The starting design is an 88-residue minibinder set against a lipid/polyisoprenoid-binding YceI-like domain-containing protein from Cytophagales.

Target sequence: MVTTQTINTTDSLANFQIKMLSFKKVNGTIGGMQGQINFDPQNLEASSFDVSVALATINTEVAKRDEHLQQADFFDAANHPRISFKSTKITVLGSNYQAIGKLTVRGIAKEVTIPFKCANNRFEGTLELNRADFKVGKVPGFIVGKKVAVTISCIVE

Starting binder sequence: DIVKILFKKIFKQLGKLKKLLDAGDPGLEKDIKKVSRKILSLSQKAEKLVKKKKRKGMFGDIVFGMSLDDQIFALQVIKEVMKELINR

All structures, and every judgement of whether a change helps, harms or preserves binding, are computed rather than measured.

Binder helix 3 supplies most of the interface, laying F73, A74, V77, I78, V81 and L85 across a largely hydrophobic target surface that includes M20, F23, F74, V139 and I143. At one end of this helix, D69 and D70 lie near target D73; toward the other, E80 and E84 pair with target R65 and K24. Helix 1 and the loop before helix 3 add further contacts. Each round modifies the best design so far, called the template.

## Round 1: M66→V + F73→Y

Binder loop residue M66 rests on target V139 and P140, while F73 in helix 3 meets target R65, H68, F74 and V139. The predicted verdict on replacing both is a large loss. V66 touches target K138 instead, Y73 keeps only target H68, and binder S67 loses its hydrogen bond to target D73. Poorer hydrophobic packing at either position could contribute.

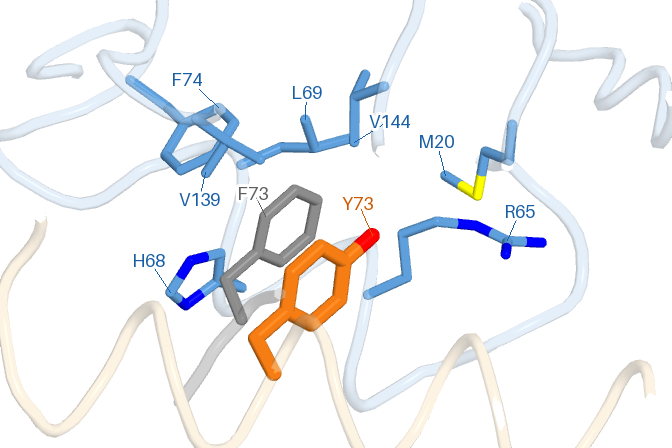
F73→Y, with the old side chain gray, the new one orange, and target residues including R65, H68 and F74 blue. Only one of the repeated predictions is pictured each time, with dashes for its possible hydrogen bonds; the text follows the consensus of the predictions, so the two can differ.

## Round 2: F73→Y

This change alone adds a hydroxyl to the binder ring lying against target R65, H68, F74 and V139. Compared with the template, predicted binding is worse. Tyrosine retains target H68 and F74 but loses the other two, and the hydrogen bond from binder S67 again disappears. The site probably cannot accommodate a polar tip without shifting the ring.

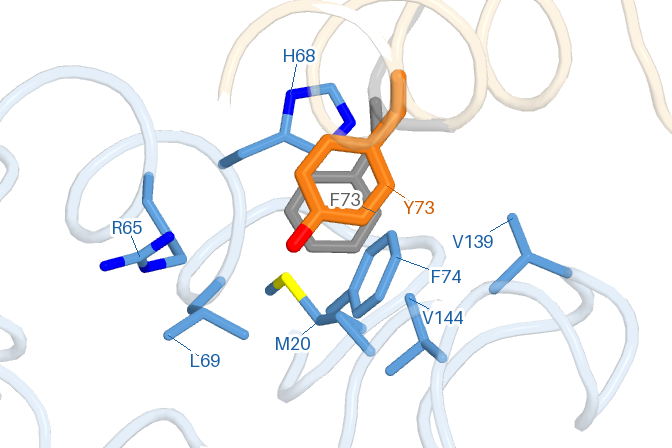
F73→Y among target R65, H68, F74 and V139.

## Round 3: M66→N

Binder M66, which touches target V139 and P140, becomes a shorter, polar residue. Due to this change, the modelled interaction is undermined. Like valine earlier, asparagine contacts target K138 instead, suggesting that methionine's long, flexible side chain is what reaches the hydrophobic pair.

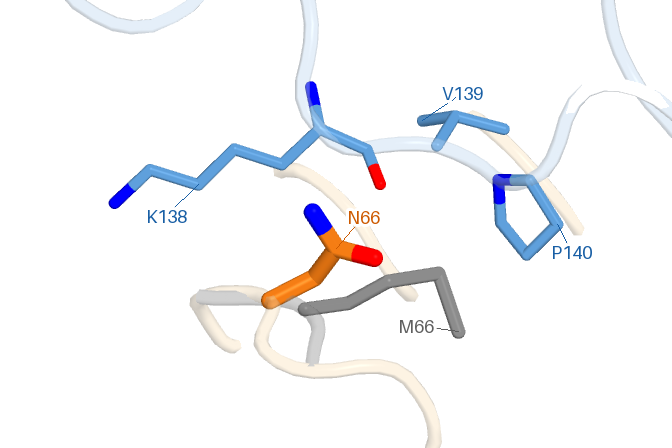
M66→N beside target K138, V139 and P140.

## Round 4: E80→T

E80, on binder helix 3, forms a salt bridge with target R65. The computed verdict on threonine is neutral, and the template stays. T80 gives up the bridge and rests against target V62. Either the new contact compensates, or the bridge contributes little, as is common where water competes for charges.

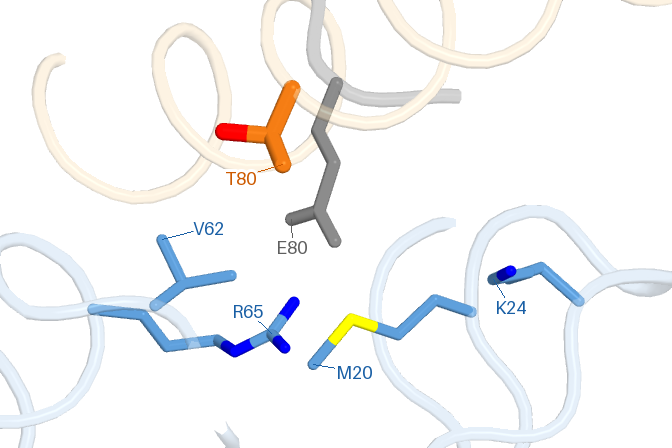
E80→T near target V62 and R65.

## Round 5: A74→Q

The small A74 of binder helix 3 touches target I143. With glutamine there, predicted binding is about equivalent to the template's, and the change is not kept. Q74 reaches target V139 as well as I143, but binder D70 loses target V139 and binder F73 loses target F74. The gains and losses may cancel.

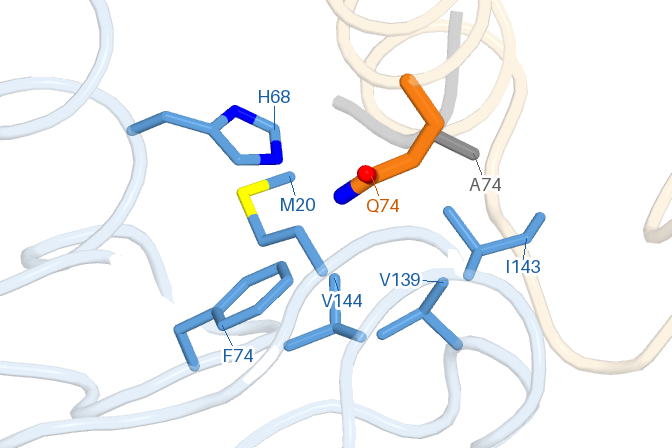
A74→Q with target F74, V139 and I143.

## Round 6: L14→Q + V77→A

L14 in binder helix 1 contacts target L21, and V77 in helix 3 contacts target M20, I143 and V144. The two changes leave the modelled interaction essentially undisturbed, and neither is adopted. Q14 still touches target L21 and adds a hydrogen bond to its backbone, while A77 retains only target M20. The new bond may offset the reduced packing.

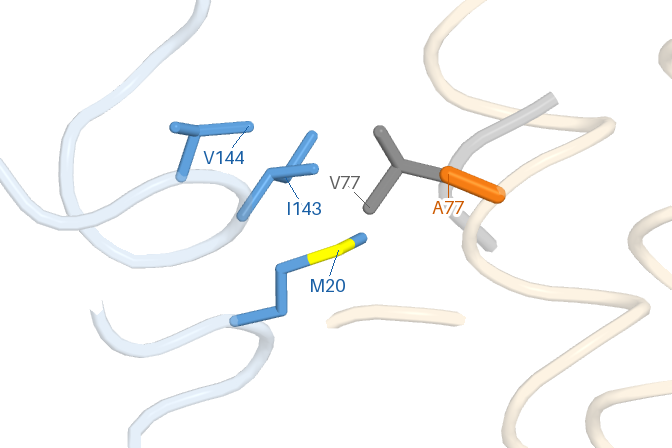
V77→A facing target M20, I143 and V144.

## Round 7: I78→R

I78, on binder helix 3, lies against target I143. The verdict on arginine is a large predicted loss. The variant cannot be placed reliably on the target, so its contacts offer no explanation. Plausibly, a long, charged side chain is costly to bury against this nonpolar surface.

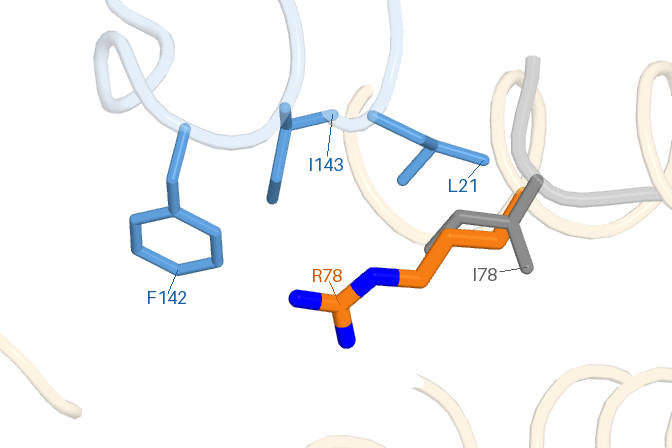
I78→R near target L21, F142 and I143.

## Round 8: L14→F + F73→V

Binder L14, next to target L21, gains a ring, while binder F73 gives up the ring that meets target R65, H68, F74 and V139. Against the template, the pair is predicted to bind worse. F14 still touches target L21, but V73 keeps only target V139. The missing ring is a likely cause, although neither change is tested alone.

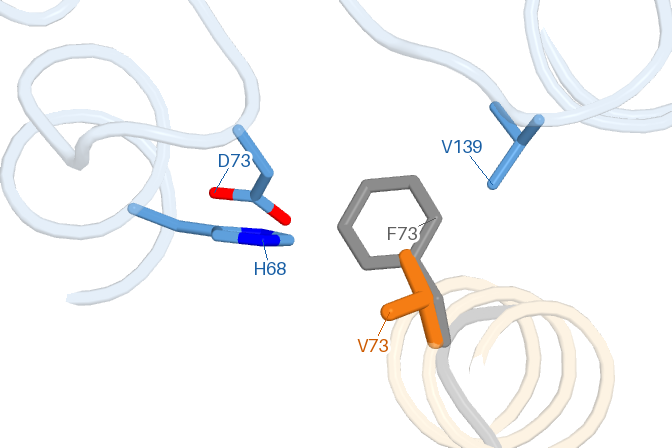
F73→V with target H68, D73 and V139, the old binder laid onto the new pose.

## Round 9: V77→F + E80→L

On binder helix 3, V77 contacts target M20, I143 and V144, and E80 pairs with target R65. These changes weaken the modelled interaction. F77 meets target M20, L21, V26 and R65, L80 touches target V62, and binder I78 loses target I143. Since threonine dispenses with the salt bridge at little predicted cost, the bulky ring is the likelier culprit, perhaps displacing the helix.

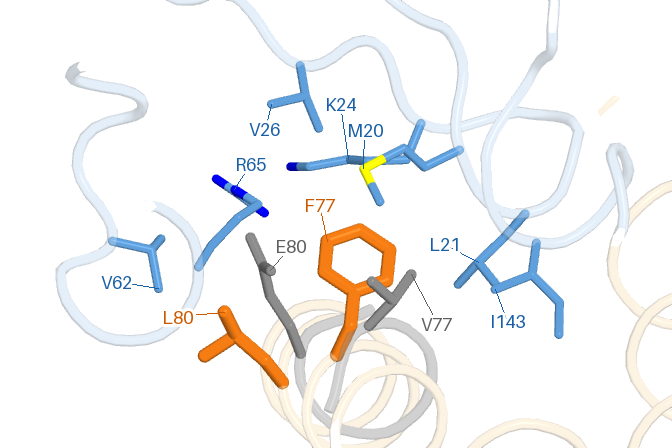
V77→F + E80→L among target M20, L21, V26, V62 and R65.

## Round 10: Q76→M

Q76, on binder helix 3, has no consistent partner on the target. The predicted verdict on methionine is a gain, and this variant becomes the template. M76 lies along K64, R65 and H68 of a target helix. Lysine and arginine have hydrocarbon stems beneath their charged tips, which probably suit a flexible, nonpolar neighbour.

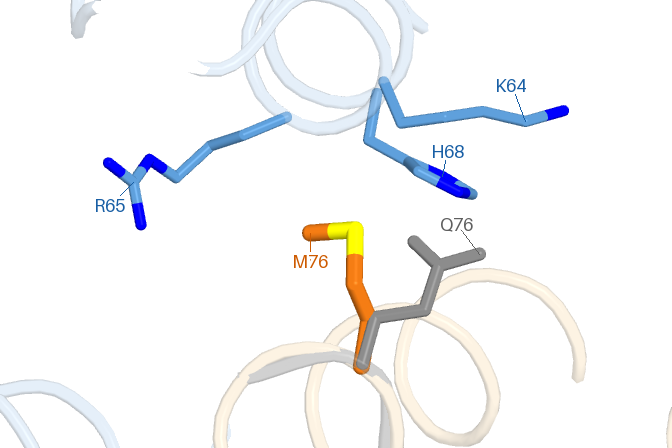
Q76→M beside target K64, R65 and H68.

## Round 11: L14→A

Binder L14, in contact with target L21, is trimmed to alanine. Relative to the new template, computed binding is worse. A14 touches target F142 instead, while binder F11 loses that residue and binder D70 loses its hydrogen bond to target K138. Leucine, glutamine and phenylalanine all reach target L21, so alanine may simply be too short.

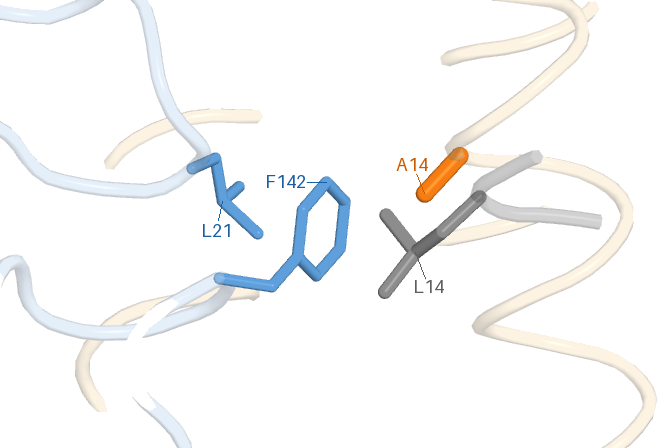
L14→A with target L21 and F142.

## Round 12: D69→N + D70→E

Both aspartates of binder helix 3 sit near the similarly negative target D73. Binder D70 also touches target K138 and V139 and hydrogen-bonds to the K138 backbone. Due to the paired changes, the predicted interaction is greatly reinforced, and both enter the template.

N69 now hydrogen-bonds to target D73. E70 remains near that charge, but keeps the earlier contacts and adds packing against target D73 and F74. Relief of repulsion and longer reach may both help; their shares cannot be separated.

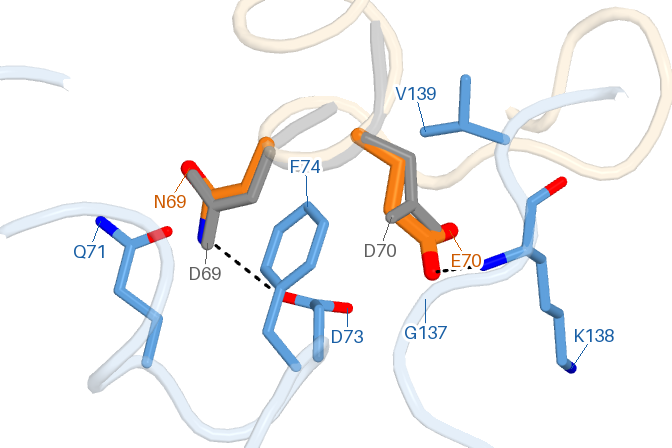
D69→N + D70→E near target D73, F74, K138 and V139.

## Round 13: E70→W + M76→R

Binder E70 contacts target D73, F74, K138 and V139, and binder M76 covers target K64, R65 and H68. The computed verdict on replacing both is a large loss. W70 makes its backbone hydrogen bond to target D73 instead of K138, and R76 only grazes target K64. Arginine may be repelled by this positive patch, and tryptophan may fit poorly between the target loops.

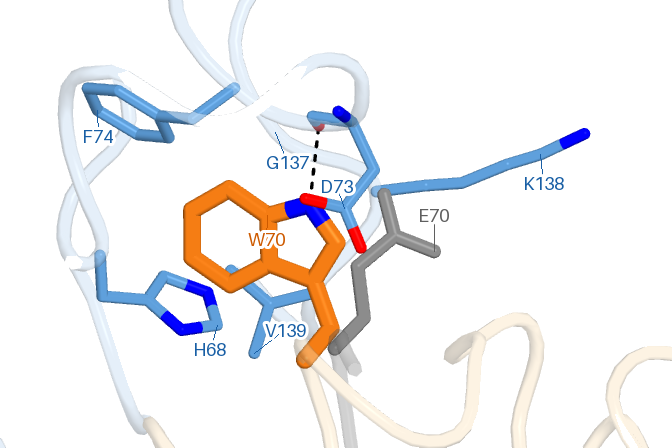
E70→W among target D73, F74, G137, K138 and V139.

## Round 14: L21→W

The binder's own L21, in helix 1, leans on target F23. With tryptophan, predicted binding is about level with the template, which is retained. W21 meets the same residue, and binder L17 now does too. The larger ring finds no additional partner, which may explain why it adds little.

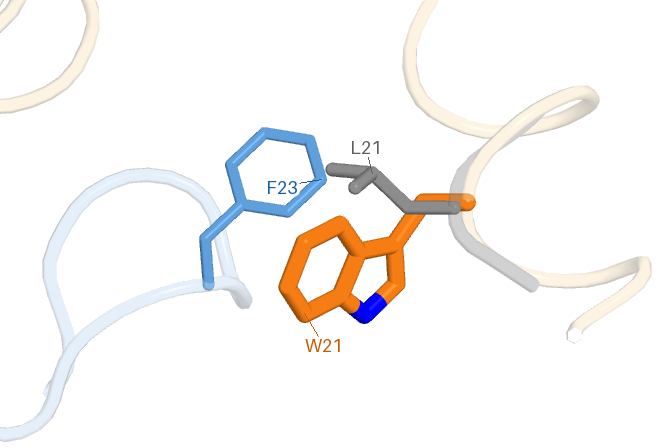
Binder L21→W beside target F23.

## Round 15: L21→I

The same binder leucine, against target F23, now becomes its isomer. The modelled interaction is largely undisturbed, and leucine stays. I21 preserves the contact, with nothing altered elsewhere. Together with the tryptophan result, this suggests a position that accepts varied hydrophobic shapes.

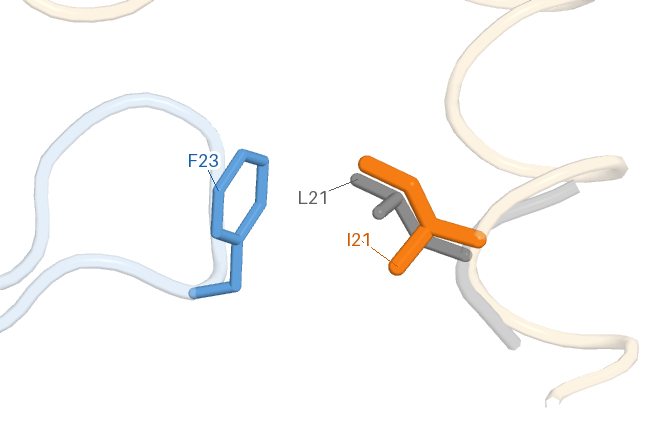
Binder L21→I beside target F23.

## Round 16: F11→N

F11, in binder helix 1, sits against target F142 and I143. The verdict on asparagine is a predicted loss. N11 keeps contact with target F142 but not I143. A small amide is probably a poor substitute for an aromatic ring on this hydrophobic loop.

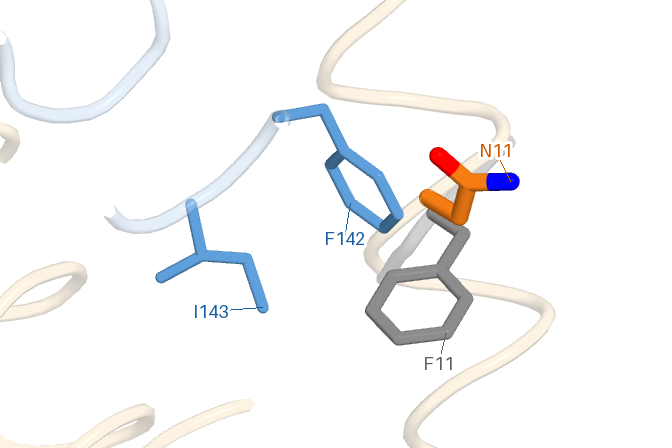
F11→N facing target F142 and I143.

## Round 17: K18→W

K18, also in binder helix 1, makes no lasting contact with the target. Set against the template, the tryptophan variant is predicted to bind better and takes its place. W18 touches target L21 and F142 and hydrogen-bonds to the backbone of that leucine. The indole seems well suited here, with a broad face to span two loops and an NH able to donate a hydrogen bond.

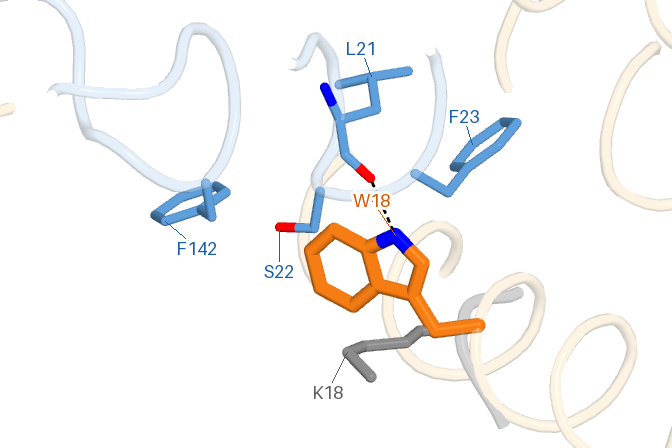
K18→W with target L21, S22, F23 and F142.

## Round 18: E70→L

In this template, binder E70 lies against target D73, F74, K138 and V139, holding K138 through both a backbone hydrogen bond and a salt bridge. Due to the leucine substitution, the predicted interaction is severely undermined. No dependable bound arrangement emerges, so new contacts cannot be assigned. Leucine's side chain can form neither polar link, which is a plausible cause.

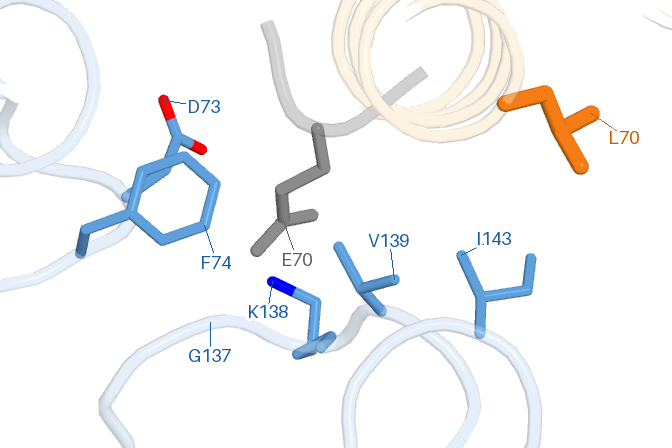
E70→L near target D73, F74, K138 and V139, the variant laid onto the earlier design's pose.

## The resulting design

The best design is the template from round 17, carrying K18→W + D69→N + D70→E + Q76→M. It is predicted to bind far better than the starting design, and its interface is modelled with confidence.

Final binder sequence: DIVKILFKKIFKQLGKLWKLLDAGDPGLEKDIKKVSRKILSLSQKAEKLVKKKKRKGMFGDIVFGMSLNEQIFALMVIKEVMKELINR

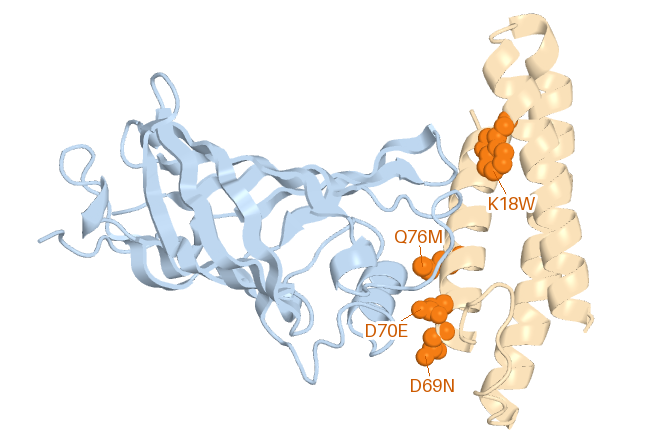
The whole final complex, with the target pale blue, the binder pale orange, and side chains that differ from the start as orange spheres.

## What the target wants

The predictions favor a hydrophobic face on binder helix 3, with phenylalanine at 73, isoleucine at 78, and methionine at 76 along target K64, R65 and H68. Beside it, they favor methionine at binder position 66 and, on helix 1, phenylalanine at 11, tryptophan at 18 and a side chain at 14 long enough to reach target L21. Near target D73 and K138 the preference is polar: a neutral amide at binder position 69 together with glutamate at 70.

Binder positions 21, 74 and 80 appear more tolerant. The predictions argue against tyrosine at 73, arginine at 78, leucine at 70, asparagine at 11 or 66, and alanine at 14. Valine at 66 or 73, tryptophan at 70, arginine at 76 and phenylalanine at 77 also look unfavorable, though each appears only alongside another change.